A lone tryptophan, set in a helix among acidic residues, marked one edge of the binding site on ubiquitin-related modifier 1 from Aspergillus oryzae. The site also took in a patch of leucines and valines on the β-strands, several loops and the C-terminal tail.

The target sequence was: MTTDTEINPESARPEAHGSLSVTVEFTGGLEMLFSNERKHSVTLPARLSDGGRPSISFLLEYLVKNVMKDERKELFMLEDNVRPGILVLINDADWELEGEEKYELQPADNIVFVSTLHGG

The starting binder, an antibody Fv, was: VH: QVQLVESGGGVVRPGRSLRLSCAASGFTLRRYAMNWVRQAPGKGLEWVAYIDPGSGTTYYRDSVKGRFTISRDDSKNTLYLQMNSLRTEDTAVYYCARETPKKVPGVDPILVLGVWGLGTTVTVSS VL: DIVMTQSPLSLSVTPGEPASISCRSSQSLVDSNGNNLLDWYLQKPGHSPQLLIYLASNRASGVPDRFSGSGSGTEYTLKISRVEAEDVGVYYCMQNLQIRRTFGQGTKLEIK

Structure prediction before any mutation:
């Protein structure tokens, strides 16, 4: 049954059936790269086009492409990961305990990015 | 498991040099600020030097400034302390310490000295 | 430099009894957000220092709840509600307000 009146694009969208929401926070001055907003609600597909699940690596690329307002990607990402001096907390734990950039995101995760550089 | 192991300590005469190494394992050194902290025999802890992540800025306690150089080789996951013009008062156990993020609800993350090495002993005597 | 002063410098405590250590700073350790940037470390005999308490009152992972920290501004206290044999060692407060960290002199805790 596939009439226009029975298919609501929003109710049939893959996002509505398979999306996840996480909170992303930027601290230590990083918020300046993201519209001076410390906290962002981010909605991602629950499944990627290759069938995999979104990881922190996917989130990093998403943030640079869709949320970041500064054109200089290297202020946030370098060599396909966070630049030196950006630390990542996953639900208040250092991501080193959770698998770092390969950590698979869960619904309602809270991801905090903090810049720790003091000079340069 | 996260670990820091210092080496390069020894017994030297005043005026000589030593280079300490701090080998990191279980984490990527490049991401973290690092410190050296020392402890003279029978005495308390004394912060010595700090280096930012990457090729970052350095800070030193006044008594070692100009004589000691903190550096890092992130490709080898190793922190260094070059100690020149050593004095008897530099005699101590030297620890490397990694800054570690801590989060409390409602508080921006702070950095603590959360991972410490095993220490290496430097003795400067005539 | 921010001077950190601990009191007492030595404690002898009967097992099961409480212990209290004071730490005073030469200037306020409160940051612009109202946080008290004072940490406590324990160095057990023959070991490296280990973090006990951060932000004046927060226990590090694995630290028993008999340890508690309190204080604000320039005055801070570490309390052990019931001392156990494993608690022996030297306790240091450290200001974490500046990159150039400074420690108190240390308080040696012994079992009587």
């Amino acid at each position: 049954m596939t009439t226009d009146t029975e298919i609501n694009p929003e109710s049939a969208r893959p996002e509505a059936h398979g999306s996840l929401s996480v909170t992303v926070e930027f601290t230590g001055g990083l918020e300046m790269l993201f519209s001076n907003e410390r906290k962002h609600s981010v909605t991602l597909p629950a499944r990627l086009s290759d069938g995999g699940r979104p990881s922190i690596s996917f989130l990093l690329e998403y943030l640079v492409k869709n949320v970041m307002k500064d054109e200089r990607k290297e202020l946030f990402m370098l060599e396909d990961n966070v630049r030196p001096g950006i630390l990542v907390l996953i639900n208040d734990a250092d991501w080193e305990l959770e698998g770092e950039e390969k950590y698979e995101l869960q619904p309602a995760d809270n991801i905090v990015f903090v810049s720790t550089l003091h000079g340069g | 498991q996260v670990q820091l192991v210092e080496s390069g300590g020894g017994v030297v005469r005043p005026g000589r040099s030593l280079r300490l190494s701090c080998a990191a394992s279980g984490f990527t050194l490049r991401r973290y600020a690092m410190n050296w902290v020392r402890q003279a025999p029978g005495k308390g802890l004394e912060w010595v030097a700090y280096i930012d992540p990457g090729s970052g800025t350095t800070y030193y306690r006044d008594s070692v400034k100009g004589r000691f150089t903190i550096s890092r080789d992130d490709s080898k996951n190793t922190l260094y302390l070059q100690m020149n013009s050593l004095r008897t008062e530099d005699t101590a156990v030297y620890y490397c310490a990694r800054e570690t993020p801590k989060k409390v609800p409602g508080v921006d993350p702070i950095l603590v000295l959360g991972v410490w090495g095993l220490g290496t002993t430097v003795t400067v005597s005539s | 430099d921010i001077v950190m002063t601990q009191s007492p410098l030595s404690l002898s405590v009967t097992p099961g009894e409480p212990a209290s250590i004071s730490c005073r700073s030469s200037q306020s350790l409160v940051d612009s957000n109202g946080n008290n940037l004072l940490d406590w470390y324990l160095q057990k005999p023959g070991h490296s220092p280990q973090l006990l308490i951060y932000l004046a009152s927060n226990r590090a992972s694995g630290v028993p709840d008999r340890f508690s920290g309190s204080g604000s501004g320039t005055e801070y206290t570490l309390k052990i509600s019931r001392v156990e044999a494993e608690d022996v060692g030297v306790y240091y407060c450290m200001q974490n307000l500046q990159i150039r960290r400074t420690f108190g002199q240390g308080t040696k805790l012994e079992i009587k």

Binder residues carry H: or L: for the heavy or light chain, target residues have no prefix, and numbering runs sequentially along each chain rather than by an antibody scheme. Every structure and every verdict on binding came from computation, and none was measured. Each candidate was made from the working design, meaning the best so far, and compared with it.

The first candidate changed H:Thr57 to His in CDR-H2, where the threonine had no consistent contact with the target. The modeled complex suggested that binding was essentially unchanged, so the starting sequence remained the working design. The histidine found no lasting partner either. Elsewhere, H:Tyr50 picked up Gly119, H:Arg98 gained a salt bridge to Asp94, and H:Pro53 let go of Pro84, with no net benefit.

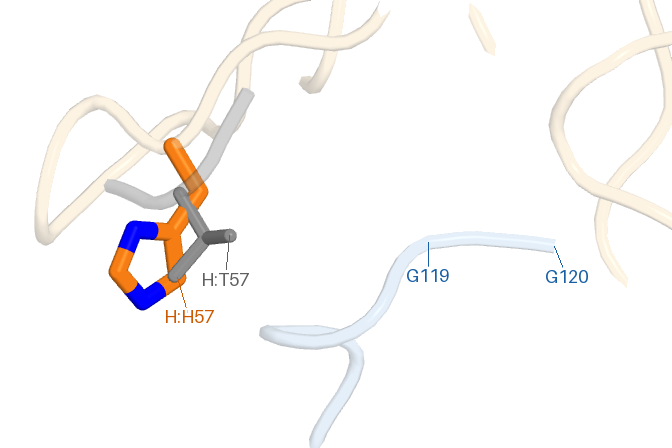
H:Thr57 to His is shown with the old side chain in gray, the new one in orange, and target residues Gly119 and Gly120 in blue. Each close-up shows one of several predicted models, with close polar atoms joined by dashes; only those that persist from model to model count as bonds in the text.

H:Arg30 to Phe, in CDR-H1, replaced an arginine that formed a salt bridge with Glu79 and rested against Pro84. The substitution was predicted to render the binder less potent, and it was dropped. The phenylalanine still lay against Pro84 but could not pair with Glu79, and H:Lys103 lost its contact with Asp92. The missing charge may have contributed, or a rigid ring may simply have fitted this loop surface less well than a flexible chain.

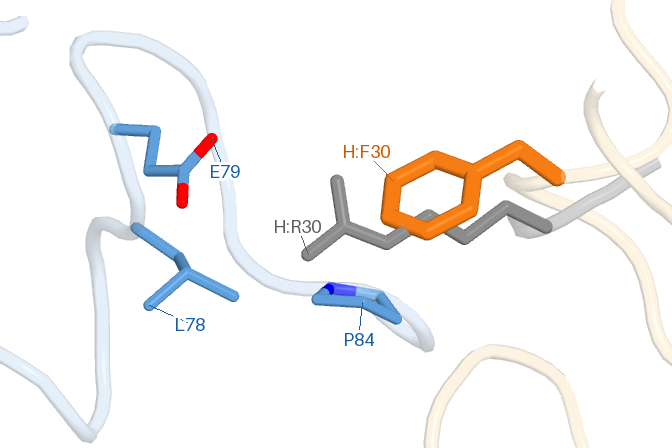
H:Arg30 to Phe is shown with target residues Leu78, Glu79 and Pro84.

H:Asp52 to Glu lengthened a CDR-H2 side chain that was hydrogen-bonded to the backbone of His118 in the target's tail. The binder with this substitution was a slightly stronger predicted hit and became the working design. In this model the glutamate leaned on Leu117 in place of making that hydrogen bond. Its extra methylene probably offered the leucine some nonpolar surface while keeping a carboxylate near the tail.

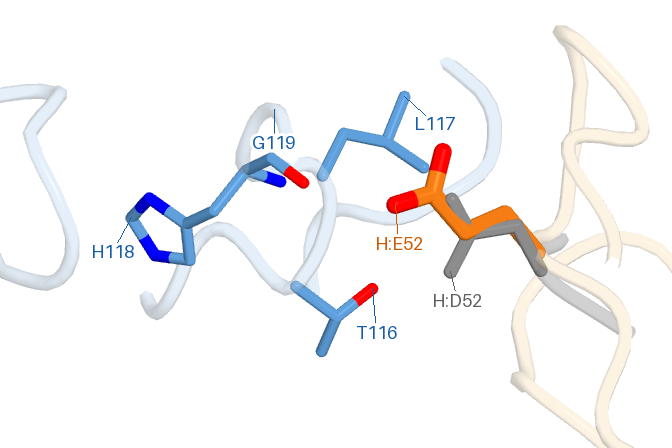
H:Asp52 to Glu is shown beside target residues Thr116, Leu117, His118 and Gly119.

In CDR-H3, H:Leu111 to Met altered a residue that touched Thr116. If this substitution were made, the prediction ran, binding would probably be slightly improved, so it was carried forward. The methionine kept Thr116 and also reached Leu87 and Val114 on the strands. An unbranched, flexible side chain could plausibly extend across hydrophobic surface that the shorter, forked leucine had missed.

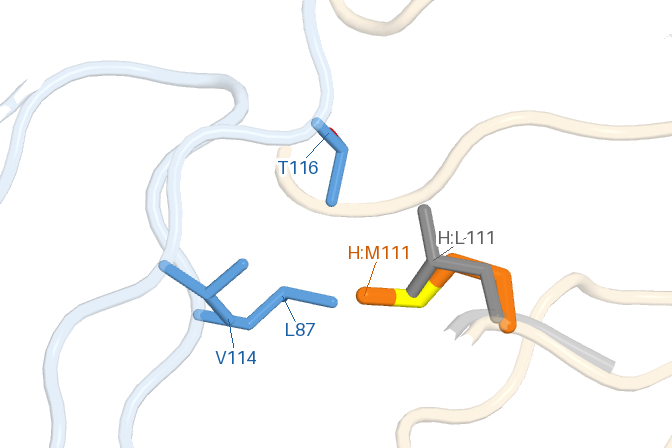
H:Leu111 to Met is shown with target residues Leu87, Val114 and Thr116.

H:Arg30 to Met returned to CDR-H1, where the arginine in the current model touched Pro84 without a steady salt bridge. The modeled complex suggested no real change in binding, and the arginine stayed. Methionine kept the Pro84 contact, while H:Glu52 and H:Tyr59 gained hydrogen bonds to His118 and H:Asp108 came away from Thr27. Since a neutral, flexible chain was tolerated, the earlier penalty for phenylalanine may have owed more to shape than to charge, although the two were tested in different backgrounds.

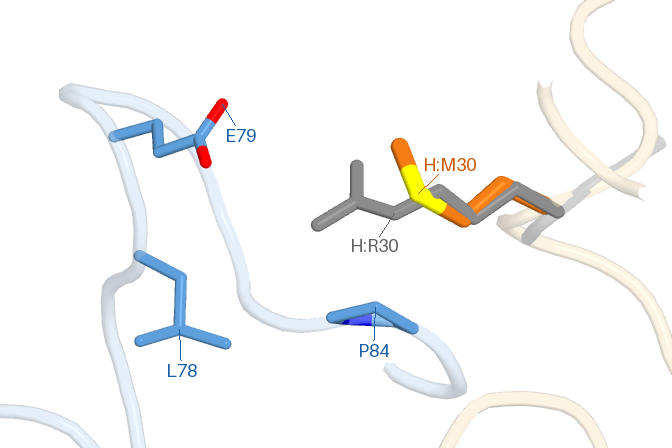
H:Arg30 to Met is shown near target residues Leu78, Glu79 and Pro84.

H:Pro101 to Val changed a CDR-H3 residue seated against Leu87, Leu89 and Asp94. It rendered the binder slightly more potent in the prediction and joined the working design. Valine touched the same residues, and H:Asp108 lost its contact with Thr27, so the contacts alone did not explain the gain. A small branched side chain may have fitted the leucines more snugly, or releasing the proline ring may have eased the loop.

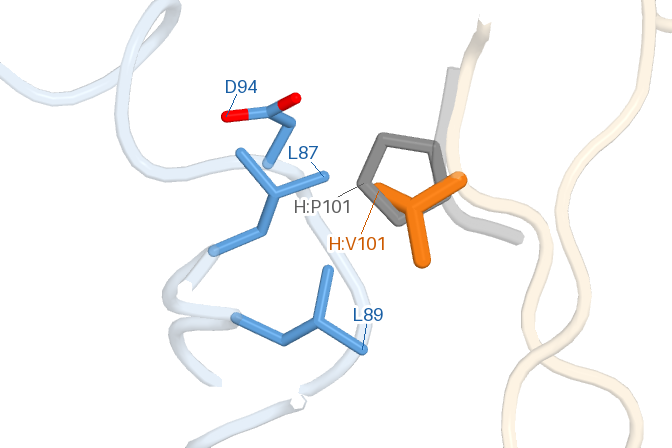
H:Pro101 to Val is shown against target residues Leu87, Leu89 and Asp94.

Further along that loop, H:Pro109 to Leu replaced a ring that nestled among Thr27, Leu89 and Val114. This binder was a far weaker predicted hit than the working design and was set aside. It could not be placed reliably on the target, which left no new contacts to read. The proline probably supplied both a compact fit against the strands and a backbone restraint, neither of which leucine would reproduce.

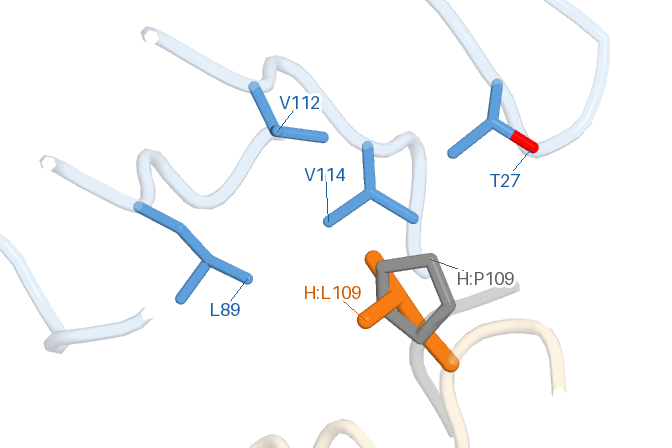
H:Pro109 to Leu is shown with target residues Thr27, Leu89, Val112 and Val114.

H:Arg31 to Thr shortened a CDR-H1 side chain that lay along Trp95 and formed a salt bridge with Glu100. Were it made, binding would be expected to suffer, so the arginine was retained. The threonine made only a backbone-to-backbone hydrogen bond with Gly85. Around it, H:Thr28 took up Glu100 and H:Val2 met Glu96, but H:Tyr32 lost a hydrogen bond to Glu96, H:Tyr50 lost one to His118, and H:Glu52 left Leu117. The new contacts apparently could not replace a residue long enough to cover the tryptophan and charged to suit its acidic neighbors.

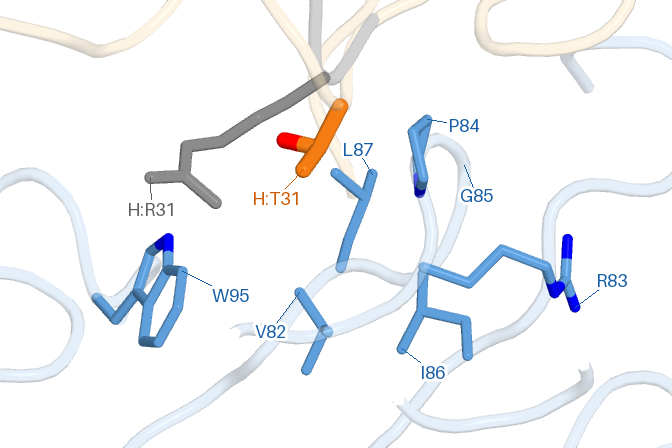
H:Arg31 to Thr is shown with the target stretch from Val82 to Leu87, along with Trp95.

On the light chain, L:Ile99 to Leu exchanged isomers at a CDR-L3 position touching His118. The modeled complex suggested that binding was neither tightened nor loosened, and isoleucine was kept. Leucine met His118 too, so the exact branching seemed to matter little. H:Glu52 and H:Pro53 lost their contacts with the tail in this model, without an evident cost.

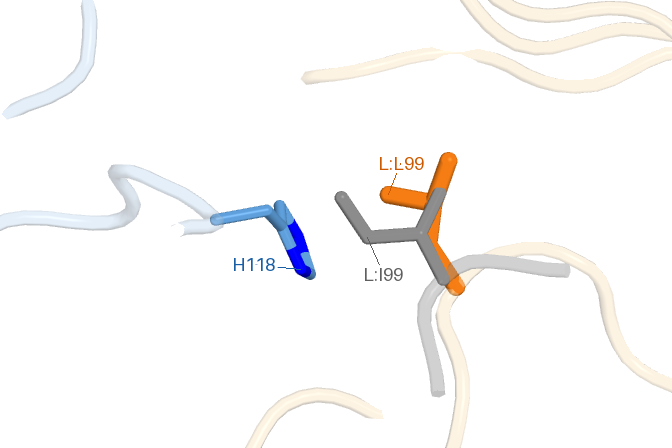
L:Ile99 to Leu is shown beside target residue His118.

H:Arg98 to Tyr, at the base of CDR-H3, replaced the salt-bridge partner of Glu96. The substitution was predicted to render the binder far less potent and was discarded. No trustworthy arrangement of the complex emerged. Tyrosine could not have balanced the charge of this helical glutamate, and its ring may also have disturbed the footing of a loop that supplied much of the interface.

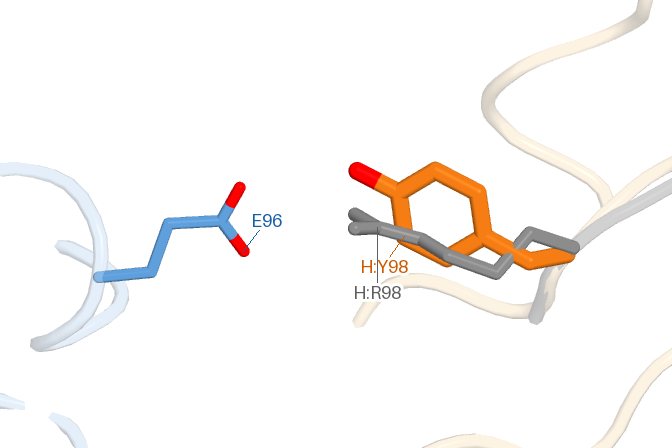
H:Arg98 to Tyr is shown with target residue Glu96.

H:Val101 to Phe put an aromatic ring where valine met Leu87, Leu89 and Asp94. The resulting binder was computed to be a much weaker hit, so valine stayed. The model did not settle on a dependable binding mode. Although phenylalanine generally suits leucine neighbors, a space that accepted proline and valine was probably too tight for it.

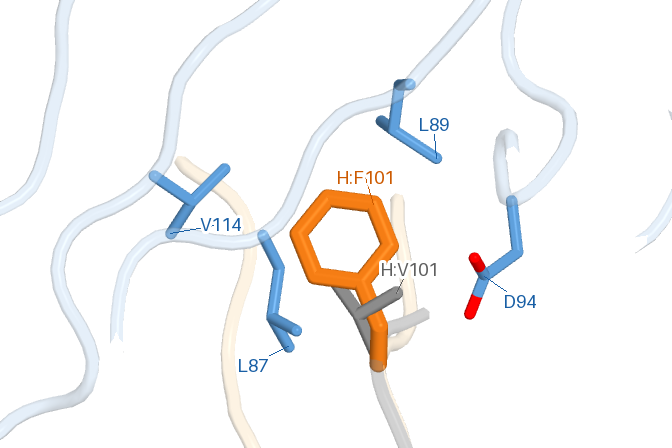
H:Val101 to Phe is shown among target residues Leu87, Leu89, Asp94 and Val114.

In CDR-H2, H:Pro53 to Phe changed a residue that touched Pro84 and Gly85 in a target loop as well as Leu117 in the tail. If it were made, binding would probably be severely compromised, according to the prediction, and the proline was kept. The docking was too uncertain to interpret. Because glycine has no side chain, the proline likely sat close to the target's backbone, with little room for a phenyl ring.

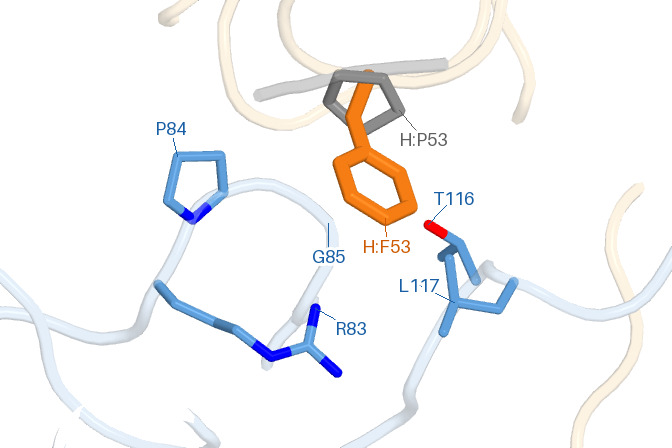
H:Pro53 to Phe is shown with target residues Arg83, Pro84, Gly85, Thr116 and Leu117.

H:Val101 to Tyr offered a hydroxyl-bearing ring at the position lying against Leu87, Leu89 and Asp94. The modeling suggested much looser binding, and the working design was left alone. No credible placement on the target was found. The hydroxyl could in principle have bonded to Asp94, but the similar results for tyrosine and phenylalanine pointed to bulk as the shared problem.

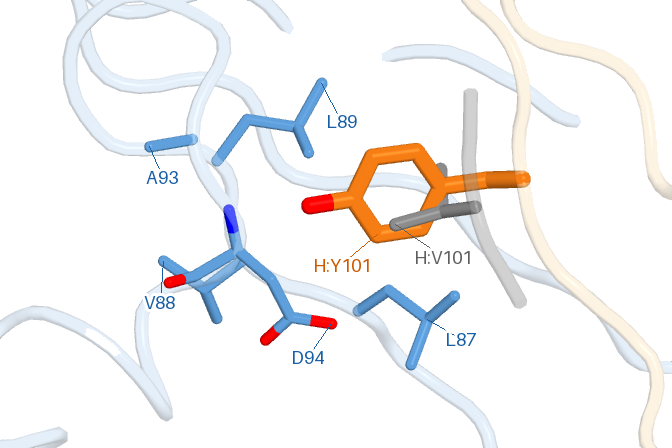
H:Val101 to Tyr is shown with target residues Leu87, Val88, Leu89, Ala93 and Asp94.

L:Asn33 to Asp added a negative charge in CDR-L1, at a residue with no persistent target contact. It rendered the binder slightly more potent by prediction and was adopted into the working design. The aspartate also stayed clear of the target, so direct contacts gave no explanation. An effect on loop conformation or longer-range electrostatics was possible, but remained a guess.

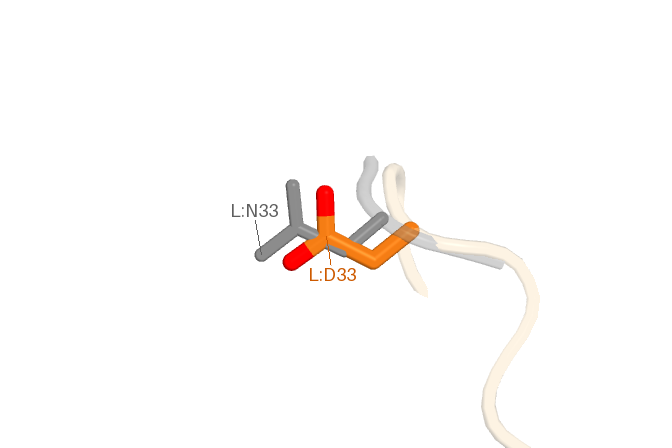
L:Asn33 to Asp is shown with no target residue near enough to be drawn.

H:Glu52 to Met replaced a side chain that, in the working design, both leaned on Leu117 and hydrogen-bonded to the backbone of His118. The methionine version was a far weaker predicted hit and was not kept. Its position on the target could not be established with any assurance. Methionine had similar reach but lacked the carboxylate common to aspartate and glutamate, which suggested that the acidic group mattered more here than nonpolar contact with Leu117.

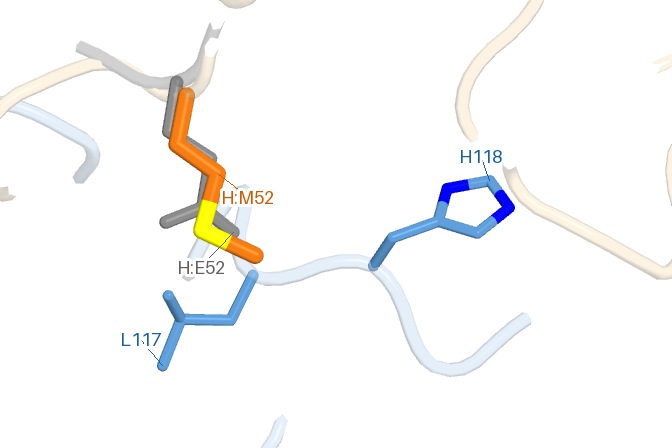
H:Glu52 to Met is shown beside target residues Leu117 and His118.

H:Pro53 to Ile placed a branched aliphatic side chain where proline contacted Pro84, Gly85 and Leu117. Were this substitution made, binding would be expected to weaken greatly, so proline again stayed. The model gave no reliable complex to inspect. With both isoleucine and phenylalanine disfavored, the position seemed to need proline's small size, its hold on the CDR-H2 backbone, or both.

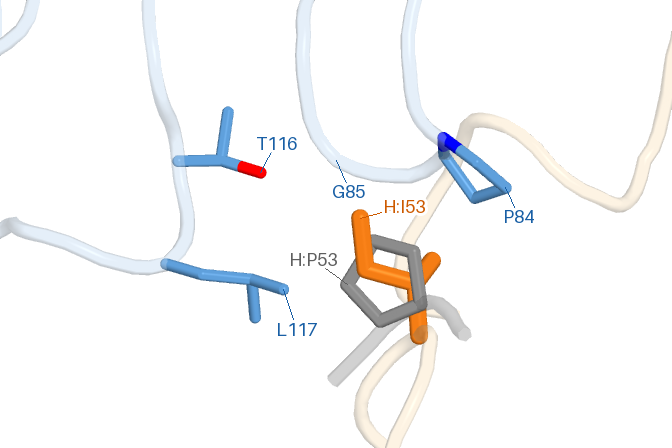
H:Pro53 to Ile is shown with target residues Pro84, Gly85, Thr116 and Leu117.

The best design overall combined H:Asp52 to Glu, H:Leu111 to Met, H:Pro101 to Val and L:Asn33 to Asp. Each step was slight, yet together they gave far better predicted binding than the start, with an interface modeled at moderate confidence.

Its sequence was: VH: QVQLVESGGGVVRPGRSLRLSCAASGFTLRRYAMNWVRQAPGKGLEWVAYIEPGSGTTYYRDSVKGRFTISRDDSKNTLYLQMNSLRTEDTAVYYCARETVKKVPGVDPIMVLGVWGLGTTVTVSS VL: DIVMTQSPLSLSVTPGEPASISCRSSQSLVDSDGNNLLDWYLQKPGHSPQLLIYLASNRASGVPDRFSGSGSGTEYTLKISRVEAEDVGVYYCMQNLQIRRTFGQGTKLEIK

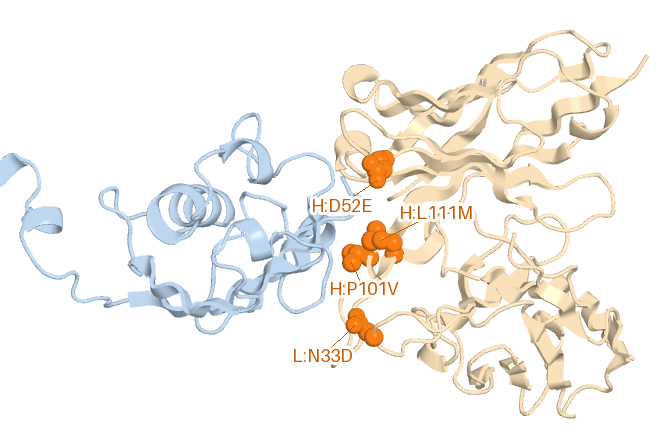
The whole final complex is shown with the target in pale blue, the binder in pale orange, and the side chains that differ from the start as orange spheres.

Against this target, the predictions favored closely fitted nonpolar side chains over the strand patch of Leu87, Leu89 and Val114: a small H:Val101, a compact H:Pro109 and a flexible H:Met111. Along the acidic edge they favored arginines, with H:Arg31 spanning Trp95 and Glu100 and H:Arg98 pairing with Glu96. At the tail they favored an acid, preferably H:Glu52, beside Leu117 and His118, with H:Pro53 tucked against Pro84, Gly85 and Leu117. Away from the interface, L:Asp33 was mildly preferred for no evident reason.

The predictions left some freedom at H:Thr57, L:Ile99 and H:Arg30, which accepted histidine, leucine and methionine respectively. They argued against aromatic rings in place of H:Val101 or H:Arg30, against exchanging H:Pro53 or H:Pro109 for larger hydrophobic residues, and against giving up the charged side chains of H:Arg31, H:Glu52 or H:Arg98.